A glutamine on a helix, with arginine, lysine and cysteine nearby, marks this site on a DUF2241 domain-containing protein from Spirochaetota. The binder is an antibody Fv. All structures and binding effects here are model predictions, and experiments might show otherwise.

Target sequence: MDPASGETDLTILLANLEPVLSARRYVFHLGGEDLWGPQPPVPWATICEEEGTTYILDTDQADSIGLAYRDQWARITLHIHSSLHAVGLTAAVSGVLATNGISANMVAGYFHDHLFIPFAHAARALGLLKQLGECTNTGREDSNHG

Starting design: VH: QVQLQQSDAELVKPGASVKISCKASGYPVTYDMRHWAKQKPEQGLEWIGYILYFLGAAKYNEKFKGKATLTADKSSSTAYMQLNSLTSEDSAVYFCKRDSIDHWGQGTTLTVSS VL: DIQMTQSPASLSVSVGETVTITCRASENIDKELAWYQQKQGKSPQLLVYAADTLEDGVPSRFSGSGSGTQYSLKINSLQSEDFGSYYCQHYNYTVSTFGGGTRLEIK

Predicted structure:
């Protein structure tokens, strides 16, 4: 399982996008230099920025340590294994969502890309990504566009 | 703001073909998907299919394969649906729309009359 | 293919009453369902998506509910502008199927 062996062909990537909506809700939390206590939660992600550390926590984790939050986010994972060198996937995914007025925060994992979408728009975002995948499955017709 | 403007009503003979247009304005269409639906008088709606502008890739309802052909032109922000071998069963109002559940064009009435 | 059975086909009610329209799917559709209102001579207008999420700008007297194969649109305190036709739609993006519609007439 070589990480560099992920798929790079954009048409194949889109046809096999396989978006999956997580059952969990997430928050973006600014912790100072640490998010600690006797038993700190293990965040979904930790991002070190000059202004401080961003933690992506699910709402159960946030509630367990008493964090206040206002905005809630859904997570959609693109189950296709894309190469870190793939070109065009982010533009297509983000472009479809942006065209439809849906904010998305993409986090590129080693194996998968993950999207954080405002929770209210999760169902619409999932549907748009499924449409993107389904229309490219007819591939032969678009390759003959003349 | 966002608008989908469809071509005018058509009156055509059986056996002919027609091309209905749907021009988008107020937003960039490159990554947009144009859906199409059919509504016969006093009947429900039928989904025809959709097309993605930047790839020209389309997905069809099986009932409409061979009847409808979807194309799109990014430079004019216009999507097209061609209907072939027309019969009286093709007489309907045809709508274009942005995604499967969003913004609709005003409709194009097609009348197929001998 | 998924079949959508919508009932009733027509309904005559008075302003101020509460109306419930139902839509049954032939198999589980996991809340991938929308409700539309269509006034005569106009294009459909989205009311509810994801079974229970109200579209922006739609009055709160409209509500959607349901899961699995059974879904409902409820209109509380019916207003005169609510008459018209109502459609449910399953939208899976690989197959999209509409219900047969409900004509709502104001007495």
């Amino acid at each position: 399982m070589d990480p560099a062996s992920g798929e790079t062909d954009l048409t194949i990537l889109l046809a096999n996008l396989e978006p999956v909506l997580s059952a969990r809700r997430y928050v973006f939390h600014l912790g100072g230099e640490d998010l600690w206590g006797p038993q700190p939660p293990v965040p979904w992600a930790t991002i070190c920025e000059e202004e401080g550390t961003t933690y992506i926590l699910d709402t159960d984790q946030a509630d367990s340590i008493g964090l206040a939050y206002r905005d809630q986010w859904a997570r959609i994972t693109l189950h296709i294994h894309s190469s870190l060198h793939a070109v065009g996937l982010t533009a297509a995914v983000s472009g479809v969502l942006a065209t439809n007025g849906i904010s998305a925060n993409m986090v590129a994992g080693y194996f998968h890309d993950h999207l954080f979408i405002p929770f209210a728009h999760a169902a619409r975002a999932l549907g748009l990504l499924k449409q993107l995948g389904e229309c490219t499955n007819t591939g032969r017709e678009d390759s003959n566009h003349g | 703001q966002v608008q989908l403007q469809q071509s005018d009503a058509e009156l055509v003979k059986p056996g002919a073909s027609v091309k209905i247009s749907c021009k988008a304005s107020g937003y960039p269409v490159t990554y947009d998907m144009r859906h199409w639906a059919k509504q016969k008088p006093e009947q429900g709606l039928e989904w025809i299919g959709y097309i993605l502008y930047f790839l020209g890739a389309a997905k069809y309802n099986e009932k409409f394969k061979g009847k409808a052909t979807l194309t799109a032109d990014k430079s004019s922000s216009t999507a097209y649906m061609q209907l072939n071998s027309l019969t009286s069963e093709d007489s309907a109002v045809y709508f274009c729309k942005r995604d499967s559940i969003d913004h609709w064009g005003q409709g194009t009435t097609l009348t197929v009359s001998s | 293919d998924i079949q959508m059975t919508q009932s009733p086909a027509s309904l005559s009610v008075s302003v101020g009453e509460t109306v419930t329209i139902t839509c049954r799917a032939s198999e589980n559709i996991d809340k991938e369902l929308a409700w539309y209102q269509q006034k005569q001579g106009k294009s459909p207008q989205l009311l509810v998506y994801a079974a229970d999420t109200l579209e922006d700008g739609v009055p709160s007297r409209f509500s959607g509910s349901g899961s699995g194969t059974q879904y409902s649109l409820k209109i509380n305190s019916l207003q005169s502008e609510d008459f018209g036709s109502y459609y449910c739609q399953h939208y899976n993006y690989t197959v999209s199927t509409f219900g047969g519609g409900t004509r709502l007439e104001i007495k």

Numbering is sequential along each chain. Binder residues are labelled heavy or light, and all others belong to the target. The starting design is the first lead.

Versus the current lead, heavy Leu55Asp + heavy Lys59Thr is predicted to bind far worse. In CDR-H2, heavy Leu55 grazes Leu14 and Thr136, while heavy Lys59 rests against Cys135. The variant cannot be placed reliably. A charge beside Leu14 or the shorter reach of threonine could be responsible.

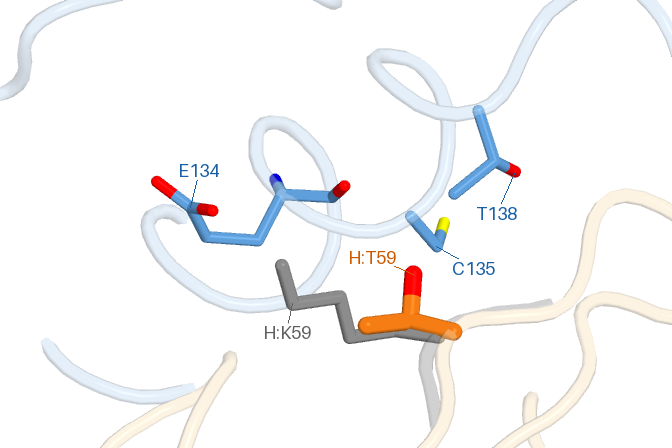
Heavy Lys59Thr is overlaid on the earlier pose near Glu134, Cys135 and Thr138, with the old side chain gray, the new one orange and target residues blue. Here and below, any dashes link polar atoms that lie close in one sampled model; the text follows the consensus of the predictions, so the two can differ.

Heavy Asp32Ser + heavy Tyr50Asp is expected to impair binding severely. In the lead, heavy Asp32 of CDR-H1 touches Thr99, and heavy Tyr50 of CDR-H2 lies against Gln131 and Cys135 while hydrogen-bonding to the Gln131 backbone. No dependable pose emerges. Aspartate lacks tyrosine's ring and donor hydroxyl, a plausible cause, although the serine may contribute.

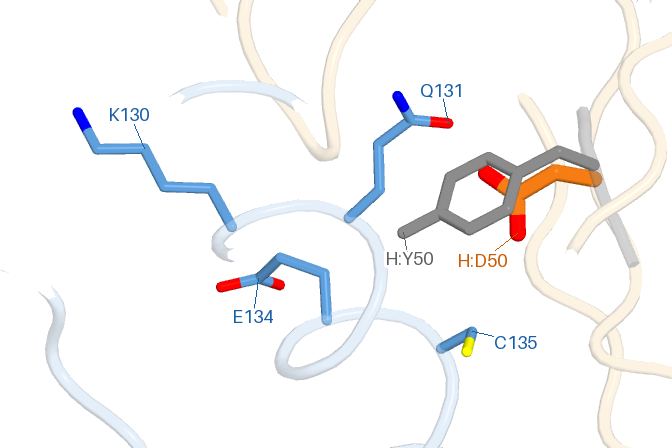
Heavy Tyr50Asp is overlaid on the earlier pose beside Lys130, Gln131, Glu134 and Cys135.

When heavy Phe54Leu + heavy Asp99Glu enters the binder, predicted affinity rises. In CDR-H3, the longer glutamate keeps the aspartate's contact with Leu128 and trades its salt bridge with Arg124 for a hydrogen bond to Gln131. Heavy Leu54 only brushes Leu10 and Ala92, whereas the phenylalanine sat against Ala92. The heavy Ser100 backbone gains a hydrogen bond to Asn100, and heavy Met33 loses Val96 and Leu132. The new polar bonds may outweigh the lost packing. Both mutations are carried forward.

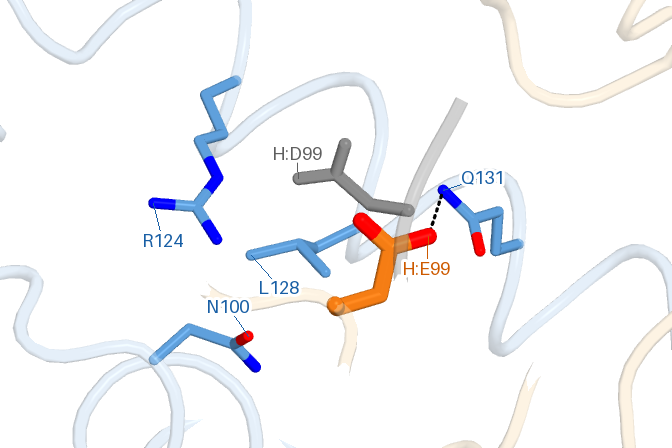
Heavy Asp99Glu is shown with Asn100, Arg124, Leu128 and Gln131.

Were the binder to take on heavy Glu99Pro + heavy Ser100Pro + light Tyr93Glu, the expected result would be little change in binding. The hydrogen bonds from these heavy positions to Gln131 and Asn100 disappear, but both prolines meet Leu128 and heavy Pro100 also meets Arg124. In CDR-L3, light Glu93 merely skims Gln131, where tyrosine covered Lys130 and Gln131. Nonpolar contact and a stiffer loop may offset these losses. The lead is unchanged.

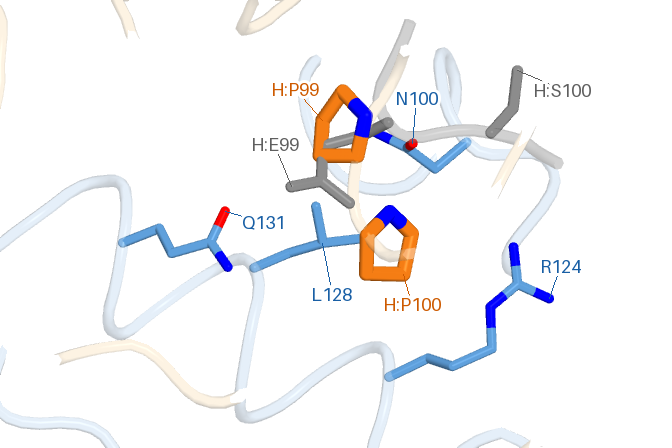
Heavy Glu99Pro + heavy Ser100Pro is shown with Asn100, Arg124, Leu128 and Gln131.

Relative to the current lead, heavy Arg34Met + heavy Gly56Asn + heavy Ile101Leu + light Asp30Leu is predicted to bind better. None of these loop positions touches the target consistently, before or after, so the effect is presumably indirect. Heavy Glu99 forms a salt bridge with Arg124 and heavy Leu55 settles against Leu10, while hydrogen bonds from heavy His35 to Gln131 and heavy Arg98 to the Thr99 backbone are lost. All four mutations join the lead.

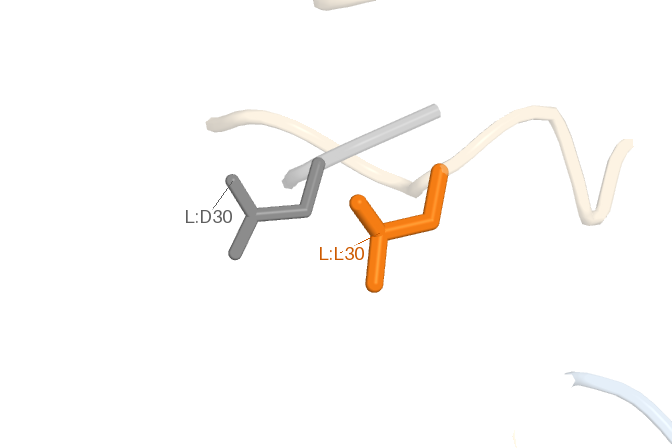
Light Asp30Leu is shown, with no target residue close enough to draw.

Checked computationally, heavy Leu54Thr + heavy Leu55Phe + light Glu32Leu looks like a downgrade. Heavy Thr54 loses the leucine's faint contact with Leu10 and Ala92. Heavy Phe55 keeps Leu10 but exchanges Glu7 for Leu14 and Thr136, and heavy Leu52 leaves Leu132, which heavy Met33 regains along with Val96. In CDR-L1, light Leu32 still meets Ala123 and Arg124, but without a charge to complement the arginine. That loss or the bulkier ring may explain the decline.

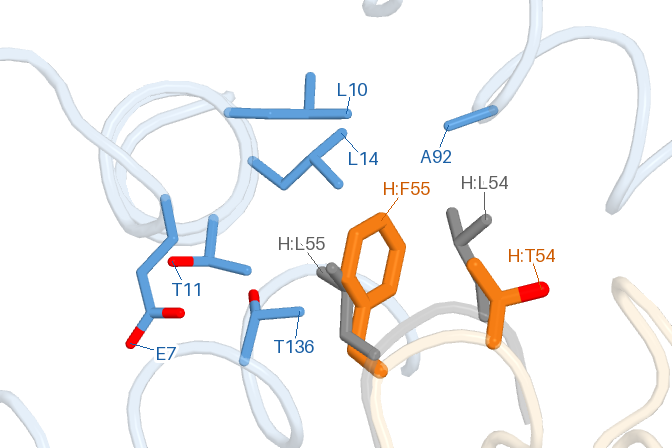
Heavy Leu55Phe + heavy Leu54Thr is shown with Glu7, Leu10, Thr11, Leu14, Ala92 and Thr136.

Versus the current lead, heavy Ser100Lys + light Asp52Ser + light Tyr93Lys is predicted to bind about equally well. Heavy Lys100 keeps the backbone hydrogen bond to Asn100 and adds packing there, while light position 52 stays clear of the target. Light Lys93 gives up the tyrosine's contacts with Gly127 and Lys130 and only grazes Gln131. Light Glu32 gains a hydrogen bond to the Arg124 backbone, and light Thr94 reaches Lys130. Gains and losses appear to cancel, and the lead stands.

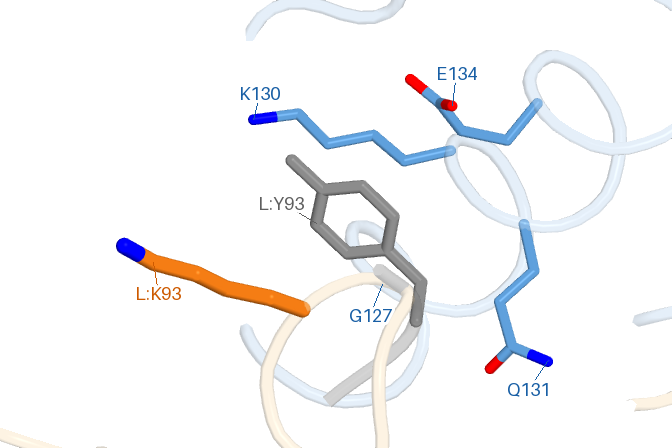
Light Tyr93Lys is shown with Gly127, Lys130, Gln131 and Glu134.

Heavy Tyr50Glu + heavy Arg98Tyr is expected to impair binding greatly. The variant has no trustworthy pose. Heavy Arg98 has only marginal contact with Thr99 in the lead, so suspicion falls on replacing the ring over Gln131 and Cys135 with an acid, which nearby Glu134 might repel. Neither acidic replacement of heavy Tyr50 is tested alone, however.

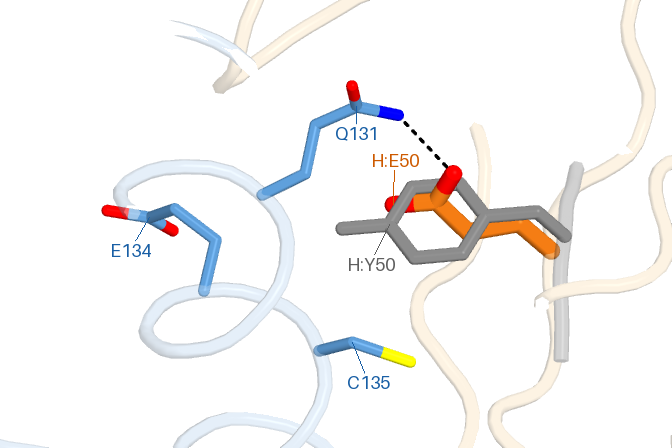
Heavy Tyr50Glu is overlaid on the earlier pose beside Gln131, Glu134 and Cys135.

When heavy Tyr31Leu + heavy Leu52Val + heavy Leu101Ile + light Tyr93Asp is introduced, predicted affinity falls sharply. Heavy Tyr31 in CDR-H1 spans Ala91, Ala92, Gly95 and Val96, small residues that suit a flat ring, whereas leucine reaches only Gly95. Heavy Val52 retains Leu132 and Cys135, heavy position 101 stays out of contact, and light Asp93 forms a salt bridge with Lys130. The binder shifts, and heavy Glu99 loses its packing against Asn100 and Arg124. The new salt bridge apparently cannot compensate.

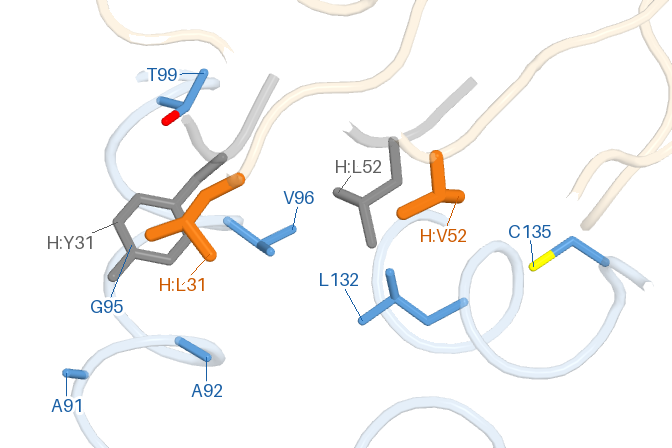
Heavy Tyr31Leu + heavy Leu52Val is shown with Ala91, Ala92, Gly95, Val96, Thr99, Leu132 and Cys135.

Were the binder to take on heavy Tyr31Thr + heavy Asp32Glu, the expected result would be a large loss of binding. The model finds no convincing placement. Threonine is probably too small to cover the patch from Ala91 to Val96, though lengthening the acid beside Thr99 may also matter.

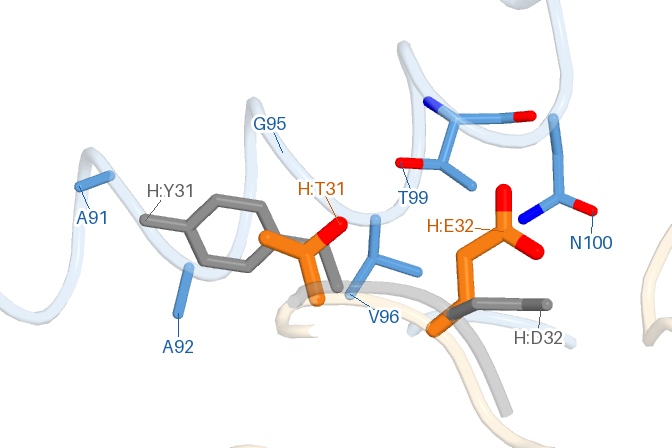
Heavy Tyr31Thr + heavy Asp32Glu is overlaid on the earlier pose with Ala91, Ala92, Gly95, Val96, Thr99 and Asn100.

Relative to the current lead, heavy Ser100Lys + light Asn92Leu + light Ser96His is predicted to bind better. Heavy Lys100 preserves the backbone bond to Asn100. In CDR-L3, light position 92 remains out of contact, and light His96 edges up to Arg124 and Gln131, which serine did not reach. Light Glu32 and light Thr94 gain the same contacts as in the earlier step with this lysine, but here light Tyr93 is retained and extends to Leu126. That may explain the difference. All three mutations are carried forward.

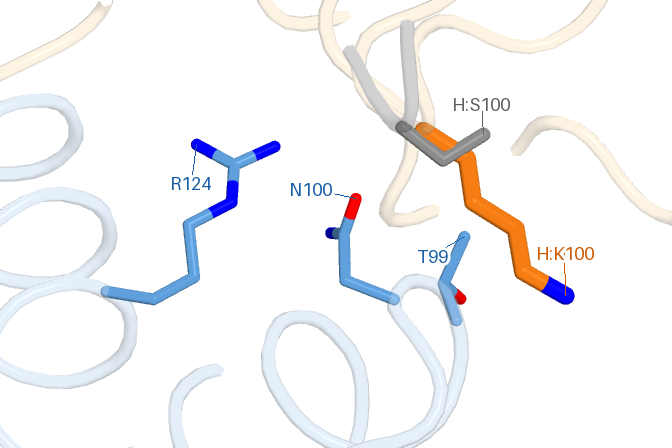
Heavy Ser100Lys is shown with Thr99, Asn100 and Arg124.

Checked computationally, heavy Tyr31Phe + heavy Glu99Met + light Tyr91Asp + light Tyr93Glu looks like a major downgrade. Phenylalanine keeps the contacts of heavy Tyr31. Heavy Met99 only rests on Gln131, forfeiting the glutamate's salt bridge with Arg124 and its hydrogen bonds. The light tyrosines lay against Arg124, Leu126 and Lys130; their replacements instead make backbone hydrogen bonds with Gln131, and the pose moves. Because an earlier step tolerates heavy Pro99 with light Glu93, the damage may be cumulative or may stem from losing light Tyr91.

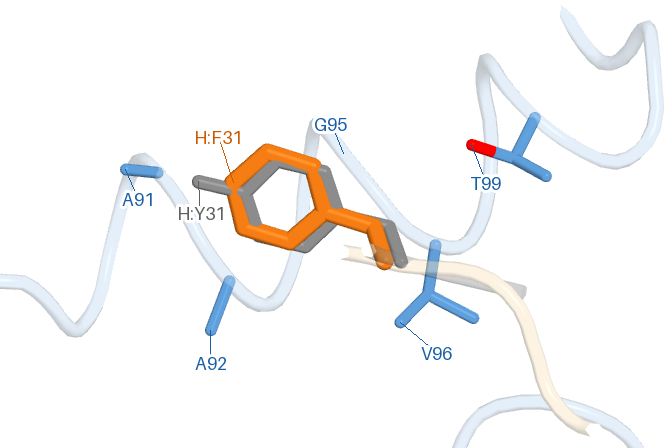
Heavy Tyr31Phe is shown with Ala91, Ala92, Gly95, Val96 and Thr99.

Versus the current lead, heavy Leu52Thr + heavy Asn56Ile is predicted to bind worse. Leucine lies against Leu132 and Cys135, while the smaller, more polar threonine scarcely reaches Cys135. Heavy Ile56 finds a new contact with Arg140, but the binder shifts, taking heavy Ala57 off Thr136 and heavy Lys59 off Cys135. Weaker nonpolar packing around the cysteine is a likely cause.

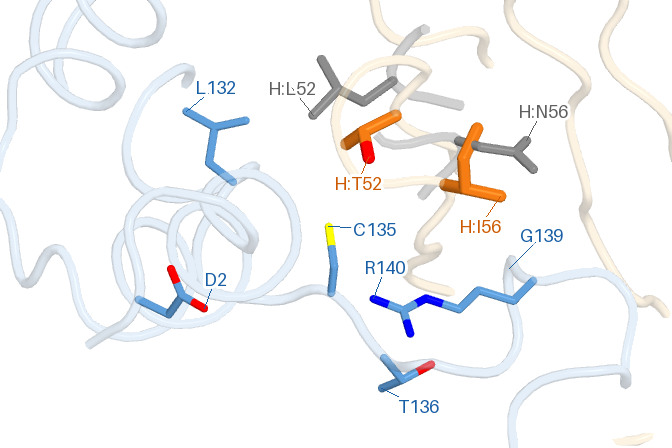
Heavy Asn56Ile + heavy Leu52Thr is shown with Asp2, Leu132, Cys135, Thr136, Gly139 and Arg140.

Heavy Leu54Gln + heavy Ala57Leu is expected to impair binding. Heavy Gln54 brushes Leu10 and Ala92 much as leucine does, heavy Leu57 keeps the alanine's contacts with Cys135 and Thr136, and light His96 even gains a hydrogen bond to Gln131. The contacts do not explain the decline.

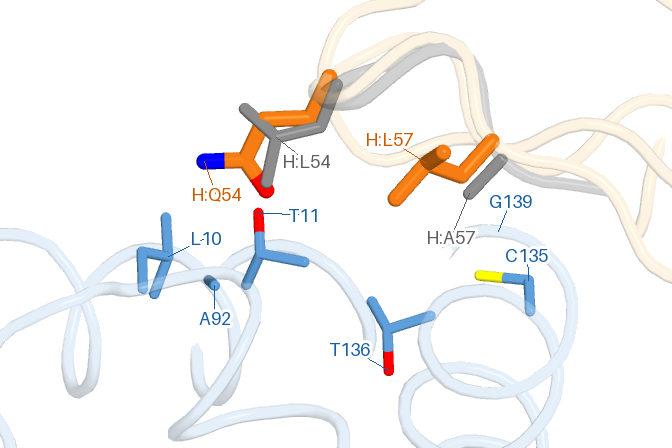
Heavy Ala57Leu + heavy Leu54Gln is shown with Leu10, Thr11, Ala92, Cys135, Thr136 and Gly139.

When heavy Leu52Met + light Thr94His enters the binder, predicted affinity falls steeply. In the lead, heavy Leu52 fits against Leu132 and Cys135, and light Thr94 against Lys130, Gln131 and Glu134. The variant's placement is too uncertain to interpret, but the longer methionine or bulkier histidine may crowd this helix.

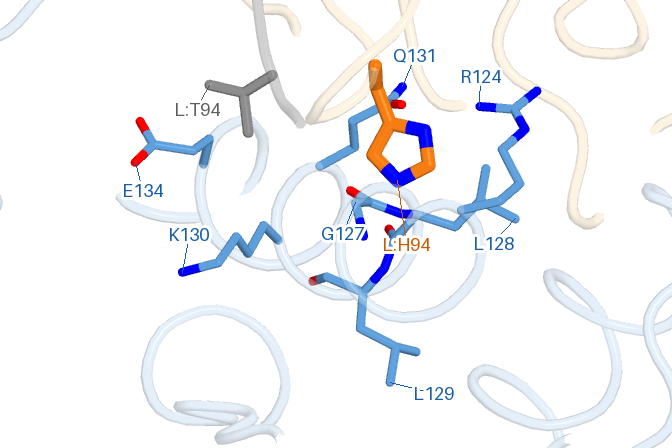
Light Thr94His is overlaid on the earlier pose with Arg124, Gly127, Leu128, Leu129, Lys130, Gln131 and Glu134.

The best design is the lead formed by adding heavy Ser100Lys + light Asn92Leu + light Ser96His. It is predicted to bind far better than the start, with a confidently modelled interface.

Final design: VH: QVQLQQSDAELVKPGASVKISCKASGYPVTYDMMHWAKQKPEQGLEWIGYILYLLNAAKYNEKFKGKATLTADKSSSTAYMQLNSLTSEDSAVYFCKREKLDHWGQGTTLTVSS VL: DIQMTQSPASLSVSVGETVTITCRASENILKELAWYQQKQGKSPQLLVYAADTLEDGVPSRFSGSGSGTQYSLKINSLQSEDFGSYYCQHYLYTVHTFGGGTRLEIK

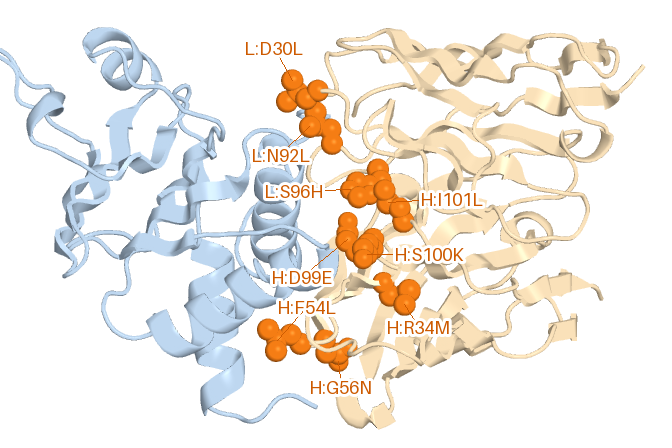
The final complex shows the target in pale blue, the binder in pale orange and side chains that differ from the start as orange spheres.

Overall, the predictions favor aromatic rings at heavy 31, over Ala91 to Val96, and at heavy 50, against Gln131 and Cys135. They favor leucine at heavy 52 for Leu132 and Cys135, and at heavy 55 for Leu10. Arg124 is met by heavy Glu99, which also bonds to Gln131, and by light Glu32 and light Tyr91. Compact heavy Ala57 and light Thr94 fit along the helix, while heavy Lys59 and heavy Lys74 pair with Glu134 and Glu7. Light 93 and the side chain at heavy 100 appear more tolerant.

The changes to avoid, all inferred from combined mutations, are acids at heavy 50 or 55, nonaromatic residues at heavy 31, replacement of heavy Leu52, polar residues at heavy 54, and removal of several contacts around Arg124 at once.